# Shaping a nanobody against a LuxR-family regulator

The surface this nanobody covers is a patch of helices and loops, mixing hydrophobic side chains, lysines and exposed backbone. It belongs to a LuxR-family transcriptional regulator from Clostridiaceae, possibly a single domain of that protein.

Target: MIIENKKKEKLNETSSDYKIKKIIFFGLLLTNEKFNLTIRETQVLFEKYYRNSNGNEIAQKLNISQQTVKTHIKNVYSKLGVNSLKECRDLLKELLEKKD

Starting nanobody: QVQLVESGGGLVQSGDSLRLSCTASGRSVSTYILGWYRQAPGKRRELVADIFNRYKINYADSVKGRFTISRDNTKDTVYLQMNSLKPEDTAVYYCNAYNVVTNQQYWGKGTQVTVSS

The predicted pose of the binder on its target:
């Protein structure tokens, strides 16, 4: 029973814990003075790379233009020191795996 | 814990070059921002340069074009190449490592750089 409950919690924990860990991670990026991401930049980054939203979906969800979404993405790339979607994803993955 | 040890400081003449090194131990710093700060007598500690990755490098205006920061993650080491040194560059130079996920920072004990005219 206890082992079975831990397995069930781990499966639920994997889905919801993964989501919670990513939310906490993006919250830490928002407060990080070295990257200096704005609230909007962090929201766009979260939508783009965690929720896999496209530019139109992000623009609608945040009630901003598609051009503003593109500007936020460009600023995020500059602030994180990456030049592509792949580099950004690789960086975020590395940070999540080595945060401790 | 992360420990930082600086080396390469010394006394040089104006116009000379000097290369500082700082090696981290305790854990890998490959995902940290590594940097150099300096403090001259009677002045506040100021950023000289820091580096996160090849596209995210910052320099103080006073050293741009003369100093170059670089890192070797296989050795957990950050370097500061200081060219065209001036008496105004005289200071204790401190290594800094900043964990971008936890916001923890670590400091070295510093290495003295003295530039005579």
């Amino acid at each position: 029973m206890i082992i079975e409950n831990k397995k069930k919690e781990k499966l639920n924990e994997t889905s919801s814990d993964y989501k919670i860990k990513k939310i906490i991670f993006f919250g830490l990026l928002l407060t990080n003075e070295k990257f200096n991401l704005t609230i909007r930049e962090t929201q766009v980054l979260f939508e783009k790379y965690y929720r896999n939203s496209n530019g139109n979906e992000i623009a609608q969800k945040l009630n901003i233009s598609q051009q503003t979404v593109k500007t936020h993405i460009k600023n995020v790339y500059s602030k994180l020191g990456v030049n592509s979607l792949k580099e950004c994803r690789d960086l975020l993955k590395e940070l999540l795996e080595k945060k401790d | 814990q992360v420990q930082l040890v600086e080396s390469g400081g010394g006394l040089v003449q104006s116009g000379d070059s000097l290369r500082l090194s700082c090696t981290a131990s305790g854990r890998s710093v490959s995902t940290y921002i590594l940097g150099w700060y300096r403090q001259a007598p009677g002045k506040r500690r100021e950023l000289v340069a820091d580096i996160f990755n090849r596209y995210k490098i910052n320099y103080a205006d006073s050293v741009k074009g003369r100093f170059t920061i670089s890192r070797d993650n296989t050795k957990d080491t950050v370097y500061l190449q200081m060219n065209s040194l001036k008496p105004e560059d005289t200071a204790v130079y401190y290594c800094n490592a900043y964990n971008v996920v936890t916001n923890q920072q670590y400091w070295g004990k510093g290495t003295q750089v003295t530039v005579s005219s």

All structures and binding changes here are computed, not measured. Numbering is sequential along each chain, with no antibody scheme. Mutations are always in the nanobody, and each candidate is compared with the incumbent, the best design so far.

## 1. V100K

V100 in CDR3 packs against target F35 and L95, while its backbone hydrogen-bonds to target N32. If built, would V100K beat the incumbent at binding?

Probably not; it is predicted to fall short, with no reliable placement on the target. Lysine likely brings an unwelcome charge into a hydrophobic contact.

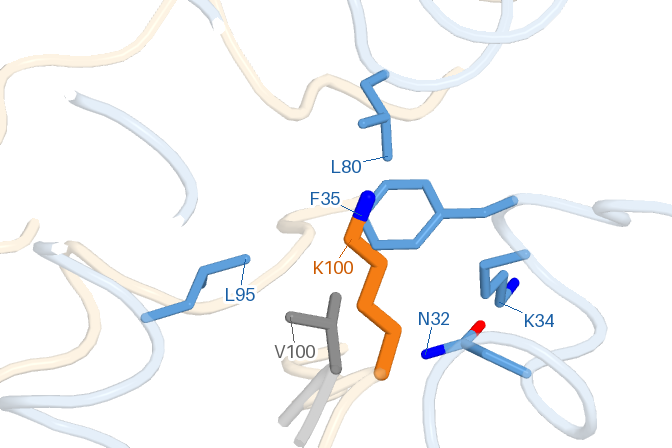
V100K overlaid on the incumbent's pose near target N32, F35 and L95, with the old side chain gray, the new orange and target residues blue. Each close-up shows one of several predicted models, with close polar atoms joined by dashes; only those that persist from model to model count as bonds in the text.

## 2. R27S, R54G and Y55S

R27 in CDR1 hydrogen-bonds to target D100's backbone. In CDR2, R54 forms a salt bridge with target E87, and Y55 packs on target G81 and N83, hydrogen-bonding to the latter. Would these mutations leave binding unaffected?

No, predicted binding drops sharply, and the pose becomes uncertain. Shortening three long side chains plausibly removes too much contact, though their individual effects cannot be separated.

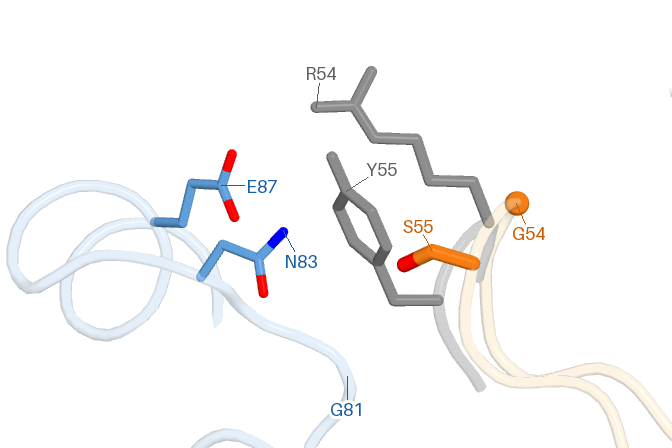
R54G and Y55S overlaid on the incumbent's pose near target G81, N83 and E87.

## 3. R27P, S30T and N53T

R27 bonds to target D100's backbone, and its CDR1 neighbour S30 to target K98. N53 in CDR2 hydrogen-bonds to the backbone of target L80 and G81. Would you expect these mutations to destabilise the complex?

Yes, the model suggests severe destabilisation and finds no dependable pose. Proline may constrain CDR1, or the threonines may miss the original hydrogen bonds.

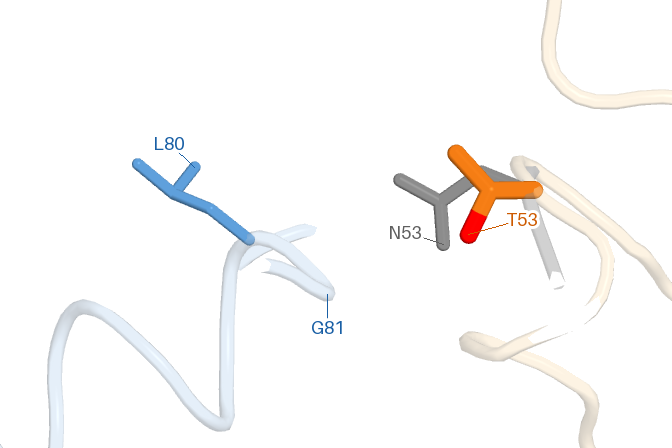
N53T overlaid on the incumbent's pose near target L80 and G81.

## 4. T31V, K56T and N103E

T31 in CDR1 rests on target E94, L95 and K98, and K56 in CDR2 on target K79. N103 in CDR3 only grazes target T31 and N32. Would this candidate outbind the incumbent?

Probably not; it is predicted to fall far short, with no clear placement. The lost hydroxyl, shortened lysine or added negative charge could each be responsible.

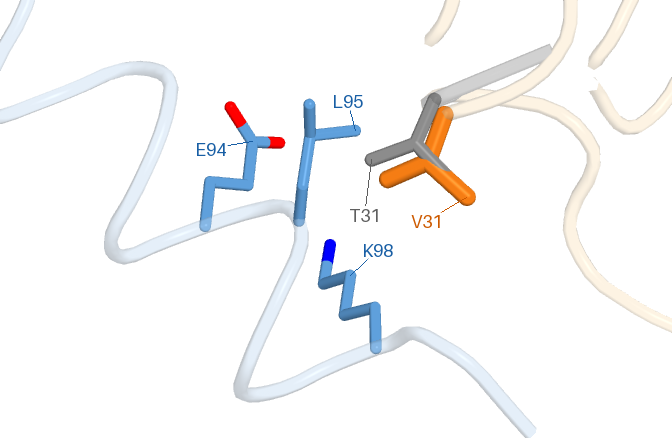
T31V overlaid on the incumbent's pose near target E94, L95 and K98.

## 5. Y55L

Y55 lies against target G81 and N83 and hydrogen-bonds to N83. Is it true that Y55L leaves binding unaffected?

No, predicted binding rises. Leucine gives up the hydrogen bond but packs along target G81, V82 and N83, suggesting that fit against this loop matters more than the hydroxyl. Y55L joins the incumbent.

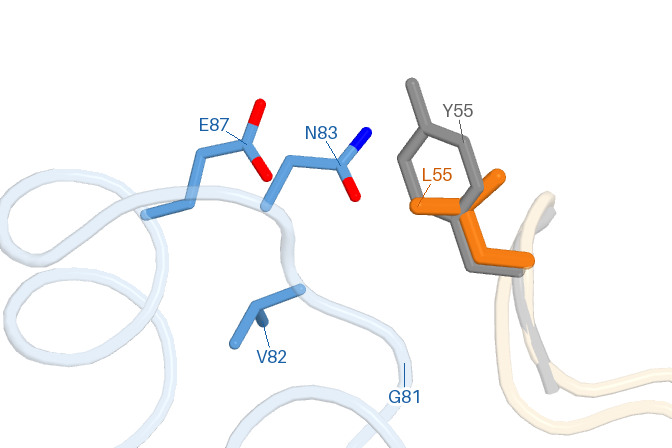
Y55L beside target G81, V82 and N83.

## 6. N53G

N53 touches target G81 and hydrogen-bonds to the backbone of target L80 and G81. Would you expect N53G to destabilise the complex?

Yes, greatly, according to the model, which cannot settle on a pose. Glycine has no side-chain amide to offer the target backbone and may also loosen CDR2.

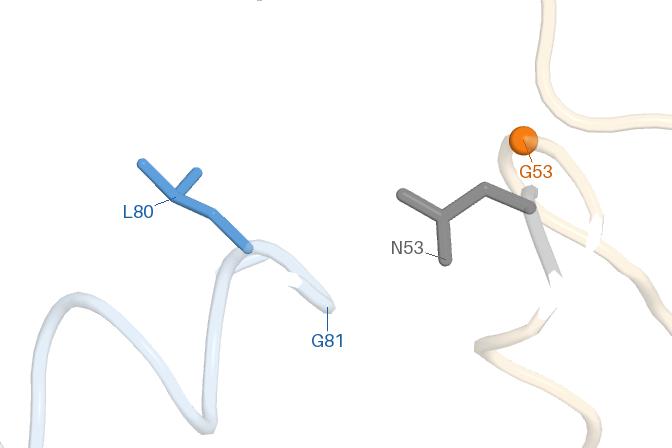
N53G overlaid on the incumbent's pose near target L80 and G81.

## 7. I33D

I33 in CDR1 packs against target K34. Would an I33D variant bind better than the incumbent?

Probably not; its predicted binding is far weaker. Aspartate forms a salt bridge with target K34, but the pose shifts. Nanobody Y37 and Y98 lose that lysine, and nanobody T31 loses target K98. The new charge pair apparently costs more in surrounding contacts than it supplies.

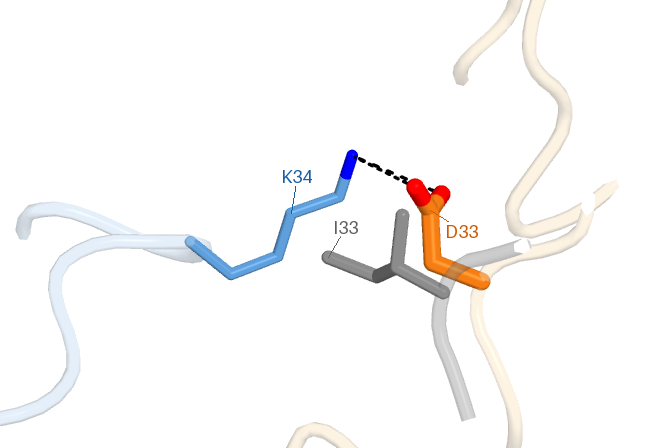
I33D beside target K34.

## 8. N99Y

N99 in CDR3 has no consistent contact with the target. Would N99Y leave binding unchanged?

No, computed binding falls steeply. Tyrosine reaches target D100, but nanobody V100 loses its packing on target L95. The bulky ring may displace a more valuable neighbour.

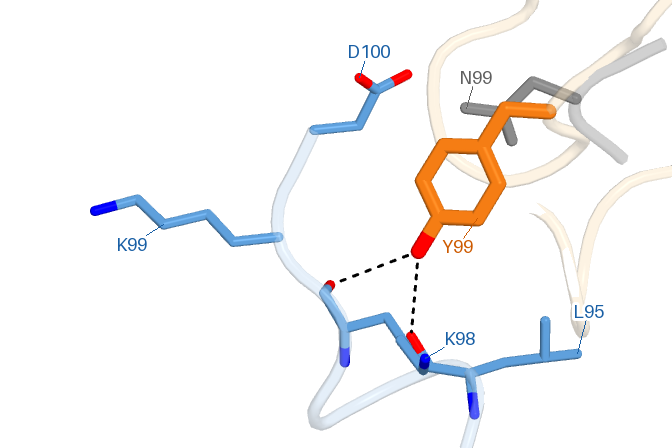
N99Y near target L95, K98, K99 and D100.

## 9. F52Y

F52 in CDR2 sits against target F35 and L91. Would you expect F52Y to destabilise the complex?

Yes, the predicted destabilisation is large, and no convincing pose emerges. The only addition is a hydroxyl, which this hydrophobic site probably cannot fit or hydrogen-bond.

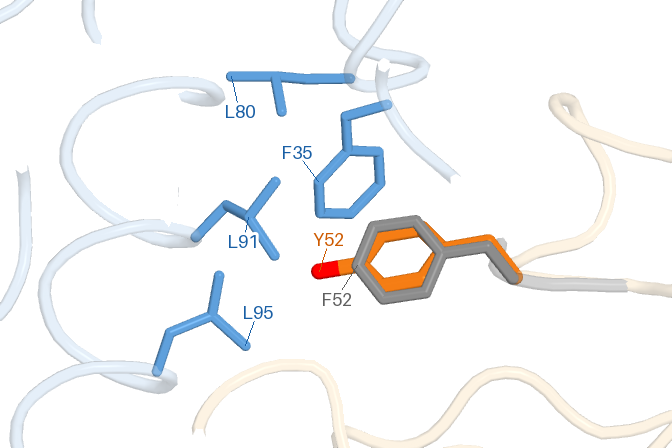
F52Y overlaid on the incumbent's pose near target F35 and L91.

## 10. D50N

D50 in CDR2, salt-bridged to target K34 at the start, only brushes it in the incumbent. Would D50N beat the incumbent at binding?

Probably not; it is expected to fall well short, and its placement is uncertain. Asparagine is similar in size but neutral, so attraction to the lysine likely matters even without close contact.

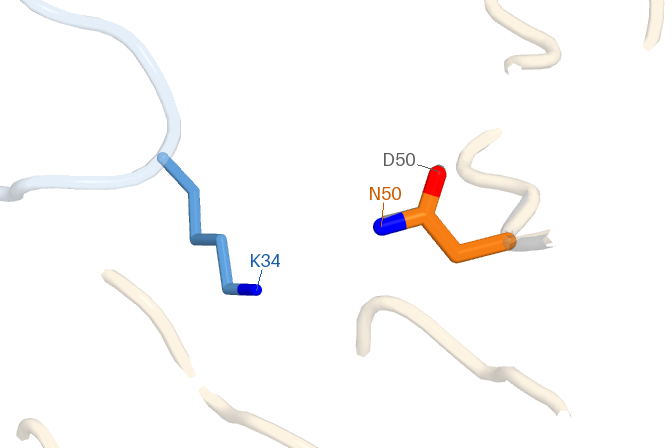
D50N overlaid on the incumbent's pose near target K34.

## 11. V101P

V101 in CDR3 packs on target F25, L95 and K99. Is it true that V101P leaves binding unaffected?

No, predicted binding drops. Proline keeps those partners, but nanobody V100 loses target L95 and nanobody T31 loses target K98. Its rigid backbone may move neighbouring residues out of place.

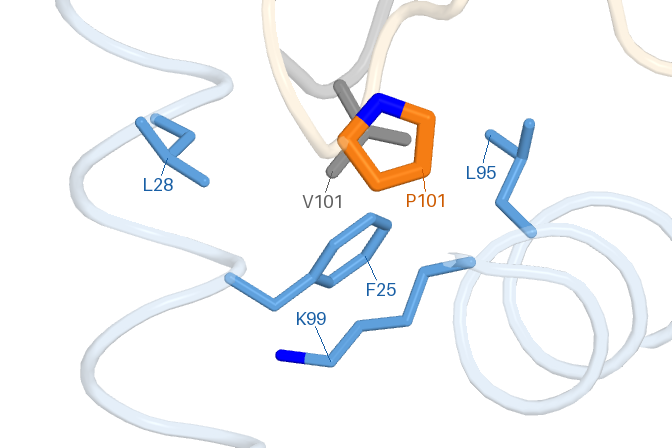
V101P beside target F25, L95 and K99.

## 12. L55V

L55 lines target G81, V82 and N83. Would you expect L55V to destabilise the complex?

Yes, the model predicts a much less stable complex, without a trustworthy pose. Valine is shorter and branches nearer the backbone, so it probably cannot reach the loop as leucine and tyrosine do.

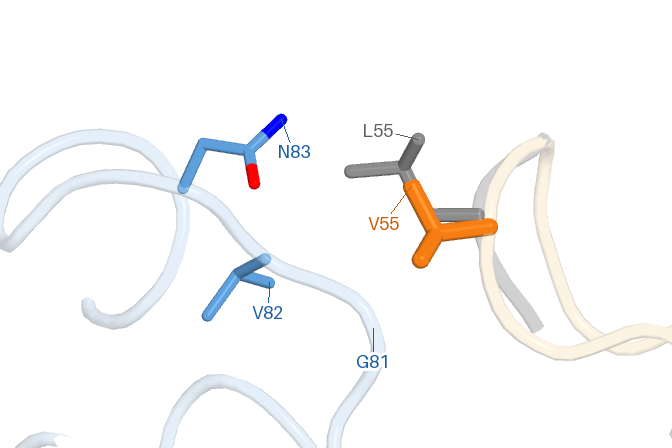
L55V beside target G81, V82 and N83.

## 13. V101T

V101 still contacts target F25, L95 and K99. If built, would V101T outbind the incumbent?

Most likely, yes; predicted binding improves. Threonine keeps target F25 and L95 but no longer packs on K99. These contacts do not explain the gain, though a hydroxyl on a valine-like shape may suit a partly polar edge. V101T is carried forward.

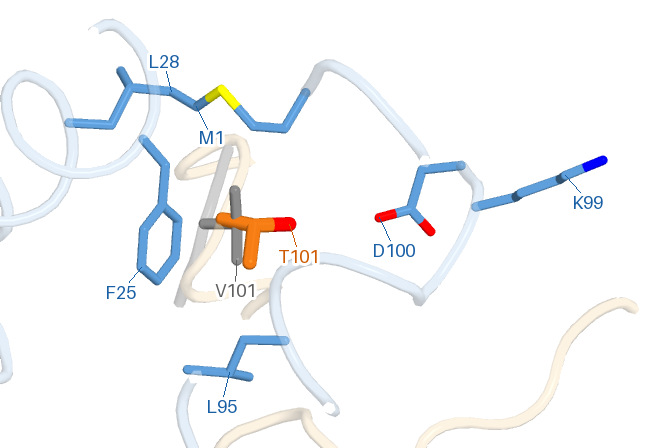
V101T near target F25, L95, K99 and D100.

## 14. S28D, I33V and K56R

S28 in CDR1 hydrogen-bonds to target K98, I33 packs on target K34, and K56 on target K79. Would these mutations leave binding unaffected?

No, computed binding rises. D28 forms a salt bridge with target K98, V33 still packs on target K34, and R56 hydrogen-bonds to that lysine's backbone. Nanobody Y98 also gains packing on target N32 and E33 and a hydrogen bond to E33's backbone. The added polar contacts plausibly help, but no single mutation can be credited. All three enter the incumbent.

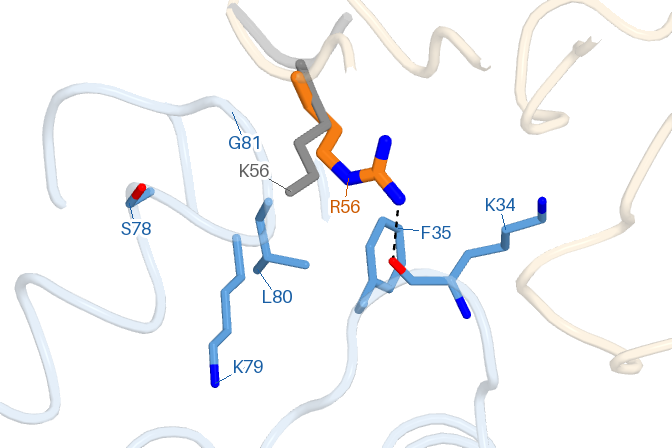
K56R near target K34, F35 and K79.

## 15. F52N

F52 remains against target F35 and L91. Would you expect F52N to destabilise the complex?

Yes, heavily in the model, which finds no firm placement. Small, polar asparagine probably leaves the hydrophobic site unfilled. Together with F52Y, this suggests a preference for a wholly nonpolar side chain.

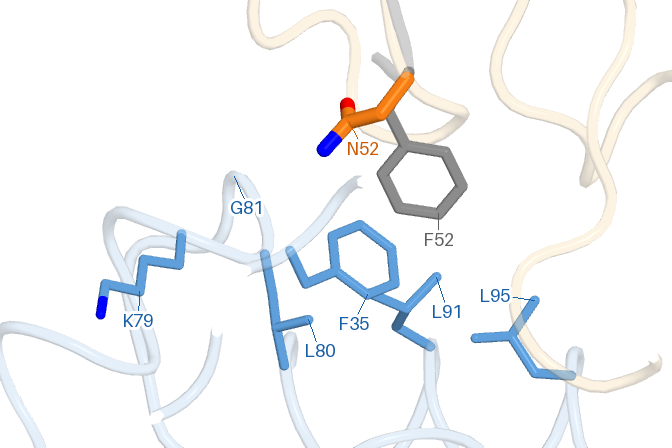
F52N overlaid on the incumbent's pose near target F35 and L91.

## 16. D50K, L55F and N96L

D50 now forms a salt bridge with target K34, L55 packs on target G81, and N96 in CDR3 has no steady target contact. Would this candidate beat the incumbent at binding?

Probably not; it is predicted to trail far behind, with its pose unresolved. Repulsion between K50 and target K34 would fit the D50N result, but the other mutations may contribute.

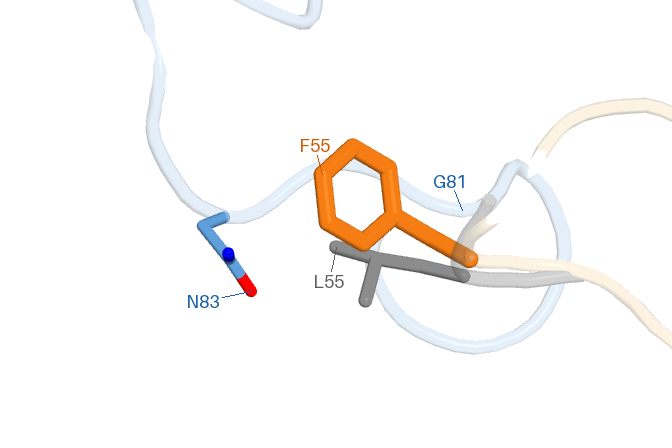
L55F overlaid on the incumbent's pose near target G81 and N83.

## 17. R56L

R56 hydrogen-bonds to the backbone of target K34. Is it true that R56L leaves binding unaffected?

No, predicted binding plunges, and the pose is in doubt. Leucine lacks the reach, charge and hydrogen-bond donors that arginine and the original lysine share, which probably explains the loss.

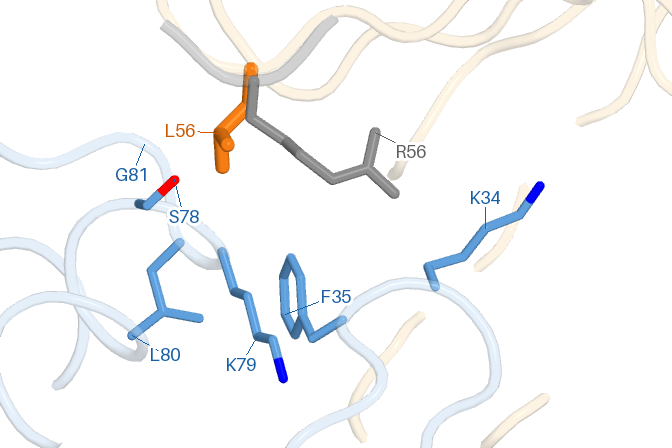
R56L overlaid on the incumbent's pose near target K34, F35 and K79.

## What this target wants from a binder

The best design is candidate 14, carrying S28D, I33V, Y55L, K56R and V101T. Its interface is confidently modelled, and its predicted binding far exceeds that of the start.

Final nanobody: QVQLVESGGGLVQSGDSLRLSCTASGRDVSTYVLGWYRQAPGKRRELVADIFNRLRINYADSVKGRFTISRDNTKDTVYLQMNSLKPEDTAVYYCNAYNVTTNQQYWGKGTQVTVSS

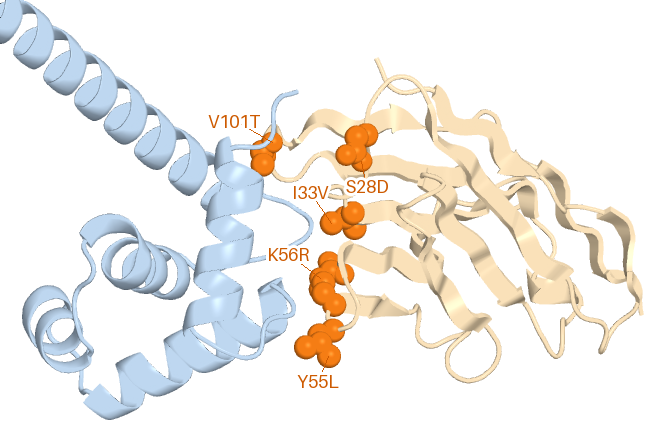
The final complex, with the target pale blue, the nanobody pale orange and side chains that differ from the start as orange spheres.

The predictions favor nonpolar side chains on the target's hydrophobic patch: nanobody F52 against target F35 and L91, and nanobody V100 against target F35 and L95. At its edge, threonine suits nanobody position 101, packing on target F25 and L95 and, in the final model, hydrogen-bonding to target D100.

Around target K34, they favor a negative charge at nanobody position 50 and valine or isoleucine at 33, supported by nanobody Y37 and Y98. Position 56 appears to need a long, positive side chain. The target's L80–N83 stretch is best met by nanobody N53 for backbone hydrogen bonds and L55 for packing. Nanobody D28 complements target K98, although it is never tested alone.

The predictions argue against polar groups at nanobody position 52, lysine at 100, removing the charge at 50 or 56, and trimming N53 or L55. They also disfavor aspartate at 33, tyrosine at 99 and proline at 101, each of which touches the target at the expense of contacts elsewhere.